User: The target is a bacterial serine acetyltransferase: MMAWIQGYDHLKYWRRRASVVDRDSAASLLRKLWYLYYIKKVDARHGCSFGTNLNGGASFDSPPLLPHGPAGIFVGHNVKIGRGVTIFQQVTISHGGGI

The starting nanobody, numbered sequentially along its chain: QVQLQESGGGLVQAGGSLRLSCAASGRTFIDHPPGWFRQAPGKEREFVATILSIDDDTYYTDSVKGRFTISRDNAKNTVYLQMNSLKPDDTAVYYCAAFDDDNYDYIYHYDYSYWGQGTQVTVSS

Here is the predicted structure of the unmutated complex.
Amino acid sequence: MMAWIQGYDHLKYWRRRASVVDRDSAASLLRKLWYLYYIKKVDARHGCSFGTNLNGGASFDSPPLLPHGPAGIFVGHNVKIGRGVTIFQQVTISHGGGI
Amino acid sequence: QVQLQESGGGLVQAGGSLRLSCAASGRTFIDHPPGWFRQAPGKEREFVATILSIDDDTYYTDSVKGRFTISRDNAKNTVYLQMNSLKPDDTAVYYCAAFDDDNYDYIYHYDYSYWGQGTQVTVSS
Repeated sequence: MMAWIQGYDHLKYWRRRASVVDRDSAASLLRKLWYLYYIKKVDARHGCSFGTNLNGGASFDSPPLLPHGPAGIFVGHNVKIGRGVTIFQQVTISHGGGI
Repeated sequence: QVQLQESGGGLVQAGGSLRLSCAASGRTFIDHPPGWFRQAPGKEREFVATILSIDDDTYYTDSVKGRFTISRDNAKNTVYLQMNSLKPDDTAVYYCAAFDDDNYDYIYHYDYSYWGQGTQVTVSS
């Protein structure tokens, strides 16, 4: 409800992000670029970043739980995040970190 | 409604350069990320380059990286493709395209909704 009202769809975001970052994904380059455009639009709208690169970036073993949405969360592009992690608002996770 | 017009195609020797232009009417390329595609005889249309309007990041198919540069001029509502070090394999009809953001979530194949008529590029050996 709150994510939809604010234009953040958690399941769509993380499904599309998974396709963008996975070098071995079956998705075409064009599909990855459209998903990346979607990711960039959502990140700009909500003031966040989960370190998404085409065929790279921050590694998440599973989509994190975001109880207060994505706003103000910034994850470095070299970061590795384990399964089942919860990230609250206004959190910065920088280079070389792992949780 | 967006209308796209390519120009700048022609015949060029291998190793030469061409600059393609695509002028848009109607809406600006800020709202509709532009791209260049090409189609050689007997082949499917393939993606060449795009510039994402939010941050101006550019993306290219592997075969043109380092040789082609996409850019845009928002004041002129125009996108460009600078093609250097041209090879005979670059011979194709080049199309300018723009994505219709209004239909983004309803399209299973994430294709561009607006297309120009194409401009021929022929690279002789």

Advisor: All structures and outcomes here are computed predictions, not laboratory measurements.

User: The first trial is Tyr59Asp in the binder's CDR2, where the tyrosine lies against target Leu33, Leu36 and Leu54. What happens?

Advisor: It is predicted to weaken binding, and no reliable pose emerges. A short, charged side chain is probably a poor partner for three leucines.

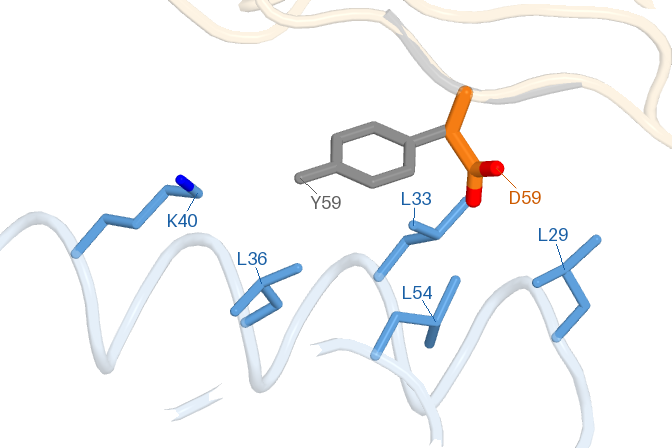
Tyr59Asp overlaid on the earlier pose near target Leu33, Leu36 and Leu54, with the old side chain gray, the new orange and target residues blue. In every panel, a dashed line is a polar contact in that particular model; the text goes by what most predictions agree on, which may be fewer bonds.

User: What about Pro34Ile in CDR1? This proline has no consistent target contact.

Advisor: The substitution is expected to hurt, leaving the binder's placement uncertain. Contacts don't explain this, though proline's rigidity may help shape the loop.

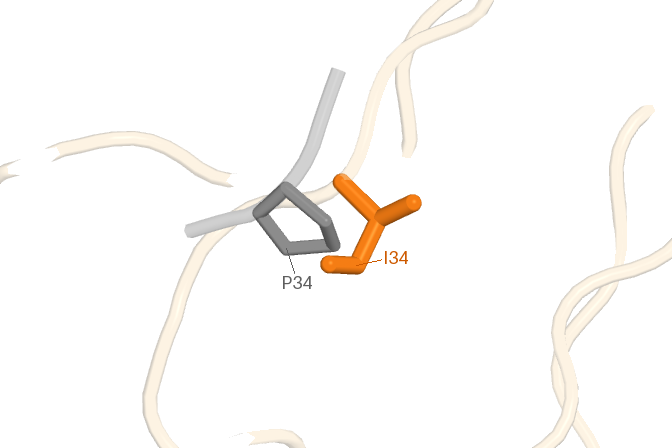
Pro34Ile, with no target residue near enough to draw.

User: Next come Asp101Val, Tyr104Val and Ile107Asp in CDR3. Asp101 forms a salt bridge with target Lys41, Tyr104 rests on target Arg16 and Trp34, and Ile107 has no lasting contact.

Advisor: Computed binding goes up, and this becomes the working design. Val101 meets target Tyr37, while Val104 packs against Trp34 and Tyr38 and makes a backbone hydrogen bond to Arg16. Asp107 pairs with that arginine, and binder Asp105 gains a salt bridge to target Lys41 and a backbone hydrogen bond to Lys12. Nonpolar groups on aromatics and acids beside bases plausibly suit this surface, but no single substitution can take the credit.

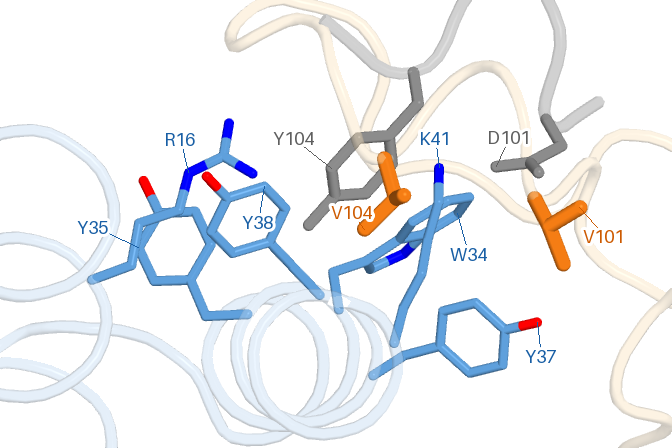
Tyr104Val and Asp101Val beside target Arg16, Trp34, Tyr37, Tyr38 and Lys41.

User: And Asp111His, at a CDR3 position that only grazes target Trp34?

Advisor: Predicted binding diminishes. Histidine grazes Trp34 too, but binder Asp105 loses its salt bridge to target Lys41, suggesting an indirect effect on the loop.

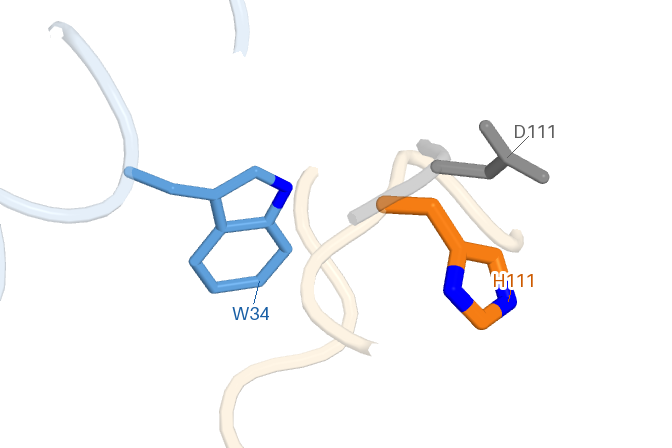
Asp111His near target Trp34.

User: Now take Leu52Ile and Tyr59Leu in CDR2, with Val101Glu. Leu52 touches target Leu36 and Lys40, Tyr59 covers the three leucines, and Val101 meets target Tyr37.

Advisor: Together they are expected to hurt badly, and no dependable pose remains. Altered packing in CDR2 or a charge beside Tyr37 could be responsible; the trial cannot separate them.

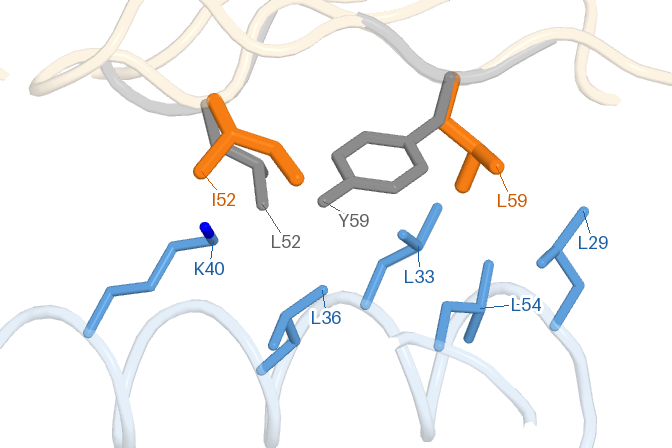
Tyr59Leu and Leu52Ile overlaid on the earlier pose near target Leu33, Leu36, Lys40 and Leu54.

User: How does Tyr110Leu fare? This CDR3 tyrosine contacts target Arg31, Trp34 and Tyr35, hydrogen bonding to the last.

Advisor: Computed binding is essentially unchanged, so Tyr110 stays. Leucine keeps Arg31 and Trp34, and binder Leu52 picks up target Tyr37. The lost contact with Tyr35 seems dispensable.

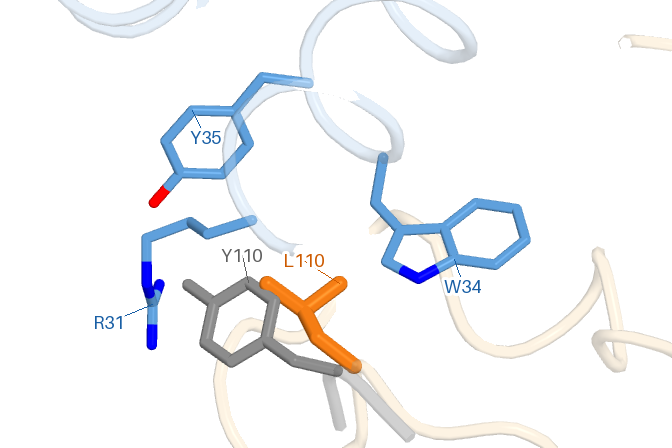
Tyr110Leu beside target Arg31, Trp34 and Tyr35.

User: What of Asp55Leu in CDR2, with Phe99Arg and Val104Tyr in CDR3? Asp55 pairs with target Lys40, Phe99 rests on Trp34, and Val104 contacts Arg16, Trp34 and Tyr38.

Advisor: The combination is predicted to weaken binding sharply, with no credible pose. Removing an acid and adding an arginine may both be costly against this lysine- and arginine-rich site, though neither is tested alone. Tyr104 was compatible with a pose in the starting design.

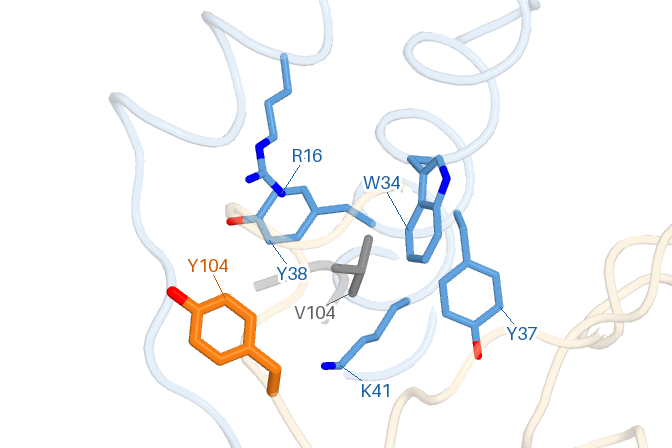
Val104Tyr overlaid on the earlier pose near target Arg16, Trp34, Tyr37, Tyr38 and Lys41.

User: Suppose Tyr59, on target Leu33, Leu36 and Leu54, undergoes Tyr59Phe.

Advisor: Computed binding goes down. Phenylalanine touches the same leucines, so the contacts offer no explanation. The hydroxyl apparently contributes something, perhaps through solvation or the binder's own structure.

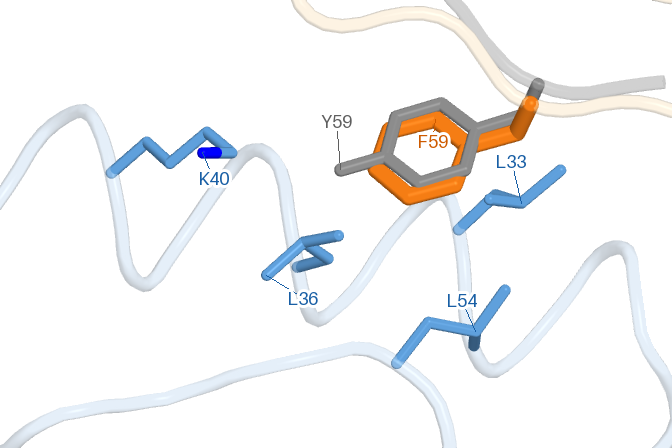
Tyr59Phe beside target Leu33, Leu36, Lys40 and Leu54.

User: Consider Ile54Tyr in CDR2, with Asp105Thr and Tyr112Phe in CDR3. Ile54 lies against target Tyr37, Lys40 and Lys41, Asp105 bonds to Lys12 and Lys41, and Tyr112 brushes Leu30.

Advisor: This set is expected to hurt, and the pose becomes uncertain. Threonine cannot keep the salt bridge, and tyrosine may crowd position 54, but their shares are unknown.

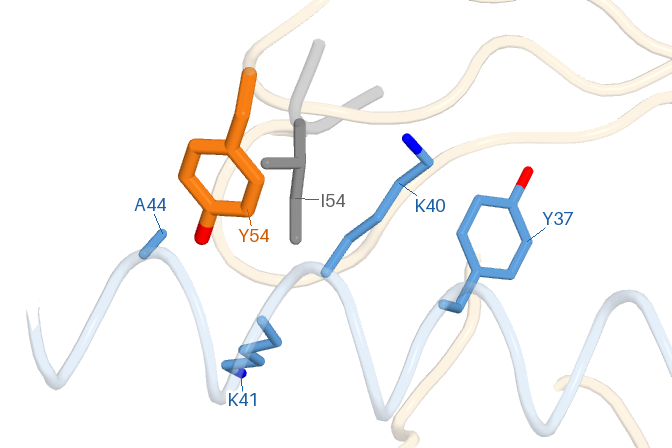
Ile54Tyr near target Tyr37, Lys40, Lys41 and Ala44.

User: What does Leu52Ala do, given that the leucine touches target Leu36 and Lys40?

Advisor: Computed binding drops steeply, and the binder finds no convincing placement. A methyl group probably leaves a gap against the target helix.

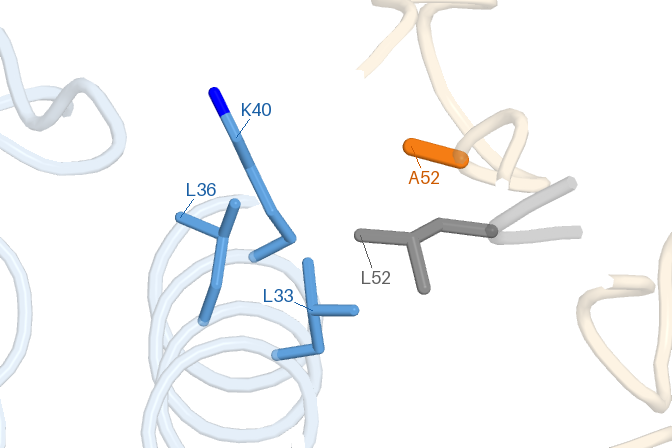
Leu52Ala near target Leu33, Leu36 and Lys40.

User: And Leu52Phe, replacing that same leucine on target Leu36 and Lys40?

Advisor: It is predicted to boost binding and joins the working design. Phenylalanine reaches target Leu33 and Tyr37 as well as Leu36 and Lys40. Binder Ser53 gains a hydrogen bond to Tyr37, while binder Tyr110 leaves target Arg31. The larger ring likely fills space that leucine leaves open.

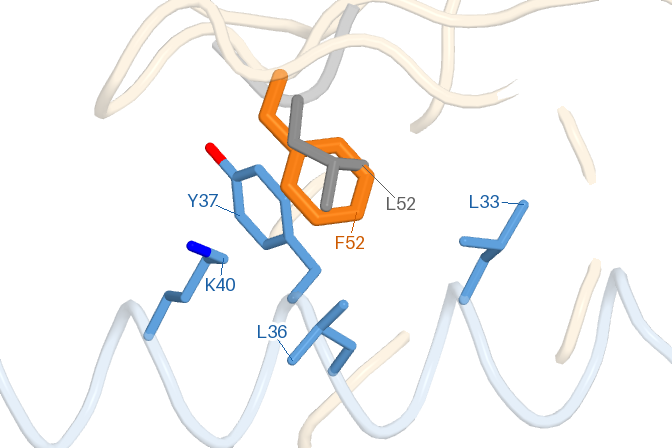
Leu52Phe beside target Leu33, Leu36, Tyr37 and Lys40.

User: Next is Asp57Leu in CDR2, where the aspartate forms a salt bridge with target Lys40.

Advisor: This is predicted to diminish binding. Leucine only skims Lys40. Binder Phe99, Asn103 and Tyr110 gain contacts with target Tyr37, Trp34 and Arg31 respectively, but these apparently fail to offset the lost charge pair.

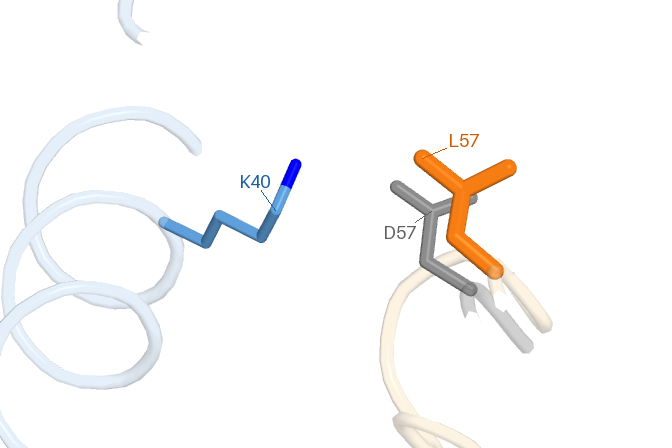
Asp57Leu near target Lys40.

User: What about Ser53Ala? This CDR2 serine hydrogen bonds to target Tyr37.

Advisor: The substitution is expected to help, and the working design takes it on. Alanine has no consistent target contact, but binder Asn103 now touches target Trp34, and binder Tyr106 makes a backbone hydrogen bond to target Arg16. The benefit may be indirect, with the loops settling better without the serine's bond.

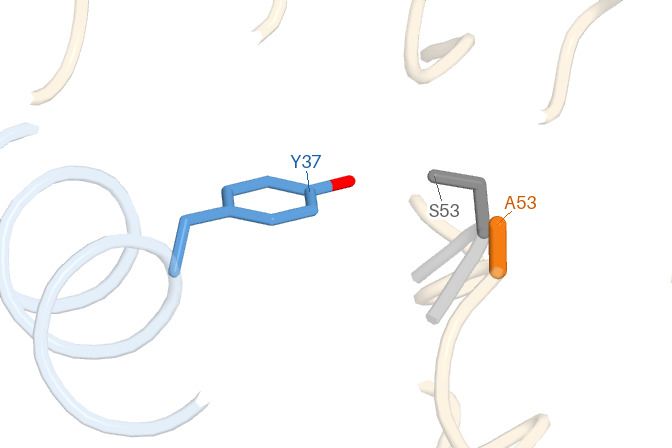
Ser53Ala near target Tyr37.

User: How about Pro33Leu in CDR1, where the proline rests on target Tyr37?

Advisor: Computed binding holds about level, and Pro33 is retained. Leucine touches target Trp34 and Tyr37, and the pose shifts. Binder Phe29 and Ile30 gain backbone hydrogen bonds to Tyr37, and Val101 trades its backbone bond to target Lys41 for one to Arg16. Binder Phe47 and Asp55 lose packing on target Leu30 and Lys40, so gains and losses seem to cancel.

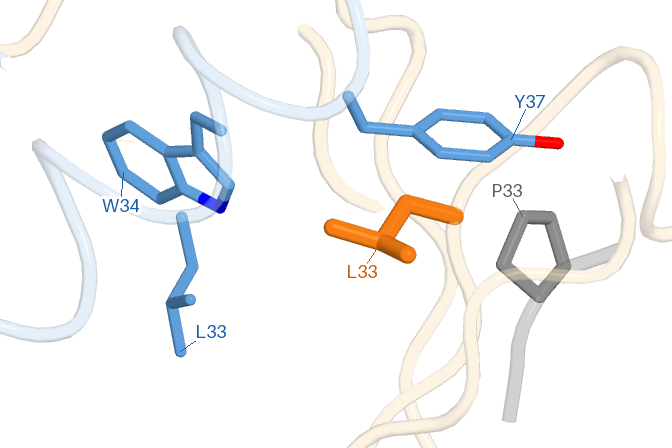
Pro33Leu beside target Leu33, Trp34 and Tyr37.

User: And Asn103Ala, at the CDR3 position touching target Trp34?

Advisor: Predicted binding weakens. Alanine makes no regular contact, binder Val101 and Asp102 lose their bonds to target Lys41, and Val104 leaves target Tyr38. Binder Ile30 and Tyr112 gain contacts with target Tyr37 and Trp34, evidently too little to compensate. Asparagine may help hold CDR3 in place.

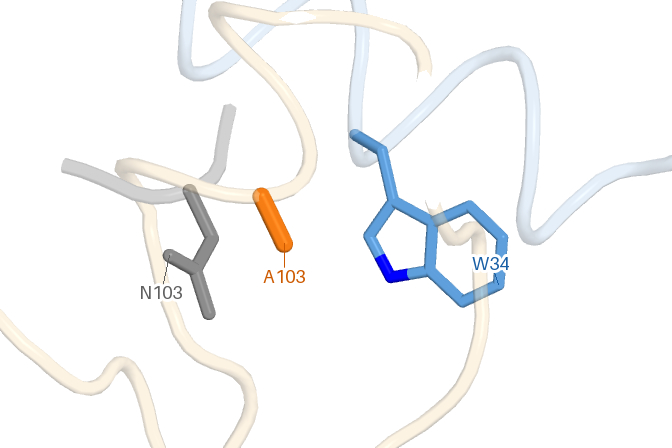
Asn103Ala near target Trp34.

User: What happens with Phe52Leu? The ring currently spans target Leu33, Leu36, Tyr37 and Lys40.

Advisor: Computed binding goes down substantially. Leucine keeps only Tyr37 and Lys40, and binder Val101 loses its backbone bond to target Lys41. This supports the idea that position 52 needs enough bulk to reach the target's leucines.

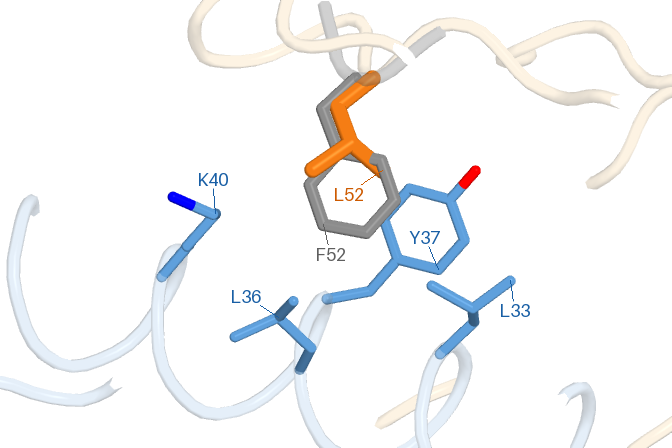
Phe52Leu beside target Leu33, Leu36, Tyr37 and Lys40.

User: Now Ile54Gln, where the isoleucine packs against target Lys40 and Lys41.

Advisor: It is expected to hurt considerably. Glutamine touches and hydrogen bonds to target Tyr37 instead, and the pose moves. Binder Val101, Asn103 and Val104 lose contacts with target Lys41, Trp34 and Tyr38 respectively. Isoleucine probably steadies the interface by lying along the lysines' hydrocarbon stems.

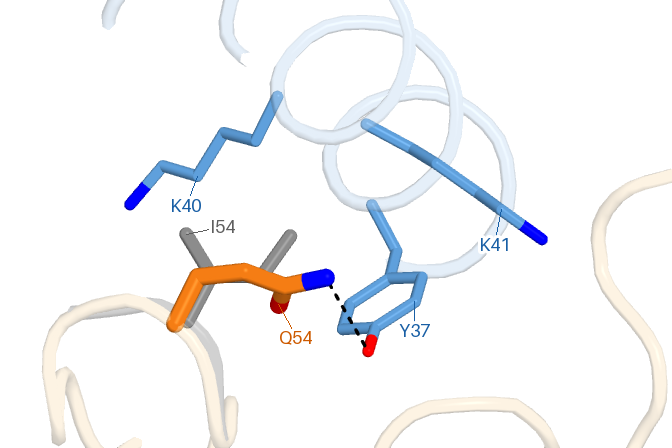
Ile54Gln near target Tyr37, Lys40 and Lys41.

User: What if that isoleucine on target Lys40 and Lys41 undergoes Ile54Arg?

Advisor: The change is predicted to diminish binding. Arginine finds no stable contact, binder Asp55 stops packing on Lys40, and Val101 loses its backbone bond to Lys41. Lost nonpolar packing is a likely cause, perhaps with charge repulsion.

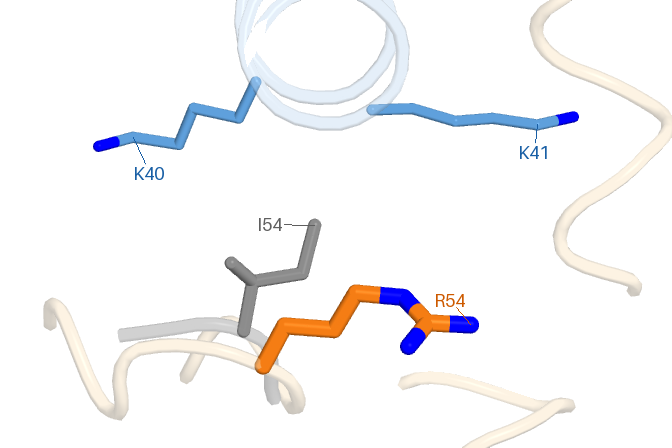
Ile54Arg near target Lys40 and Lys41.

User: And Ile54Glu, putting an acid where isoleucine meets those two target lysines?

Advisor: Computed binding falls markedly. Glutamate touches target Tyr37 and pairs with neither lysine. Binder Val101 loses its bond to Lys41, and Asp105 loses those to target Lys12 and Lys41. Since neutral, positive and negative polar replacements all fare worse, this position seems to need nonpolar packing more than charge.

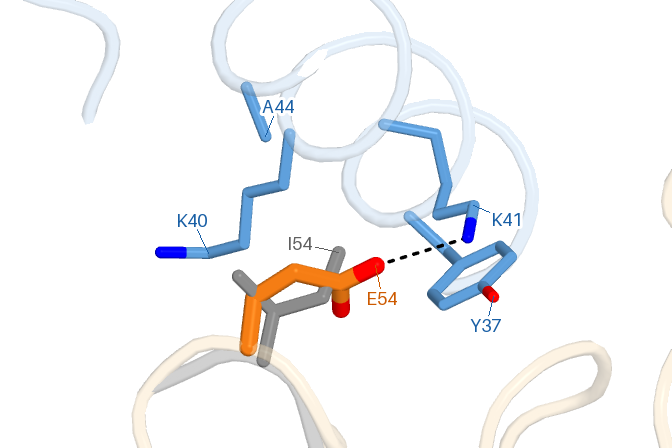
Ile54Glu near target Tyr37, Lys40, Lys41 and Ala44.

User: Which design comes out best overall?

Advisor: The working design with Leu52Phe, Ser53Ala, Asp101Val, Tyr104Val and Ile107Asp. It is predicted to bind far more strongly than the start, though its modelled interface is only moderately certain.

Its sequence is: QVQLQESGGGLVQAGGSLRLSCAASGRTFIDHPPGWFRQAPGKEREFVATIFAIDDDTYYTDSVKGRFTISRDNAKNTVYLQMNSLKPDDTAVYYCAAFDVDNVDYDYHYDYSYWGQGTQVTVSS

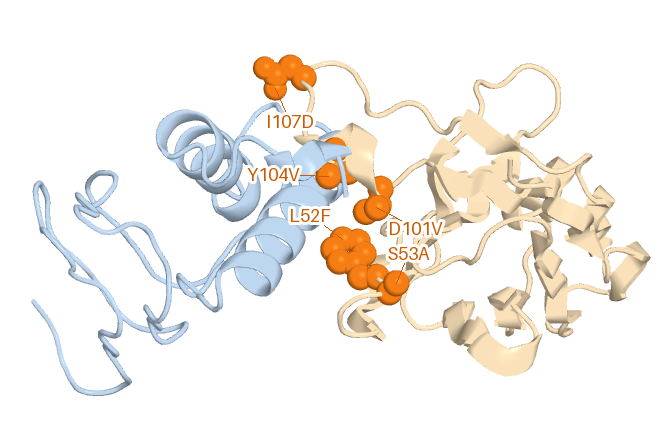
The final complex, with the target pale blue, the binder pale orange and side chains that differ from the start as orange spheres.

User: What does this target want from a binder?

Advisor: The predictions favor nonpolar cover for its helical face, with acids around it. In CDR2, they favor a large ring at 52 across target Leu33, Leu36, Tyr37 and Lys40, tyrosine at 59 on the leucines, and isoleucine at 54 along Lys40 and Lys41. Alanine is preferred to serine at 53. Framework Phe37 and Phe47 cover target Leu30, with Phe47 also reaching Leu29 and Leu33, though neither is varied.

In CDR3, Phe99, Asn103 and Val104 gather on target Trp34, and position 110 accepts tyrosine or leucine. Binder Asp55 and Asp57 pair with target Lys40, Asp102 and Asp105 with Lys41, and Asp107 with Arg16. Of these acids only Asp57 is tested alone, and the benefit of Val101, Val104 and Asp107 is shown only as a group.

The predictions argue against shrinking position 52, putting polar or charged side chains at 54, replacing Tyr59 even with phenylalanine, or trading Asp57's charge or Asn103 for a nonpolar group. They also favor keeping binder Pro34 and Asp111, which hardly contact the target but may support the loops that do.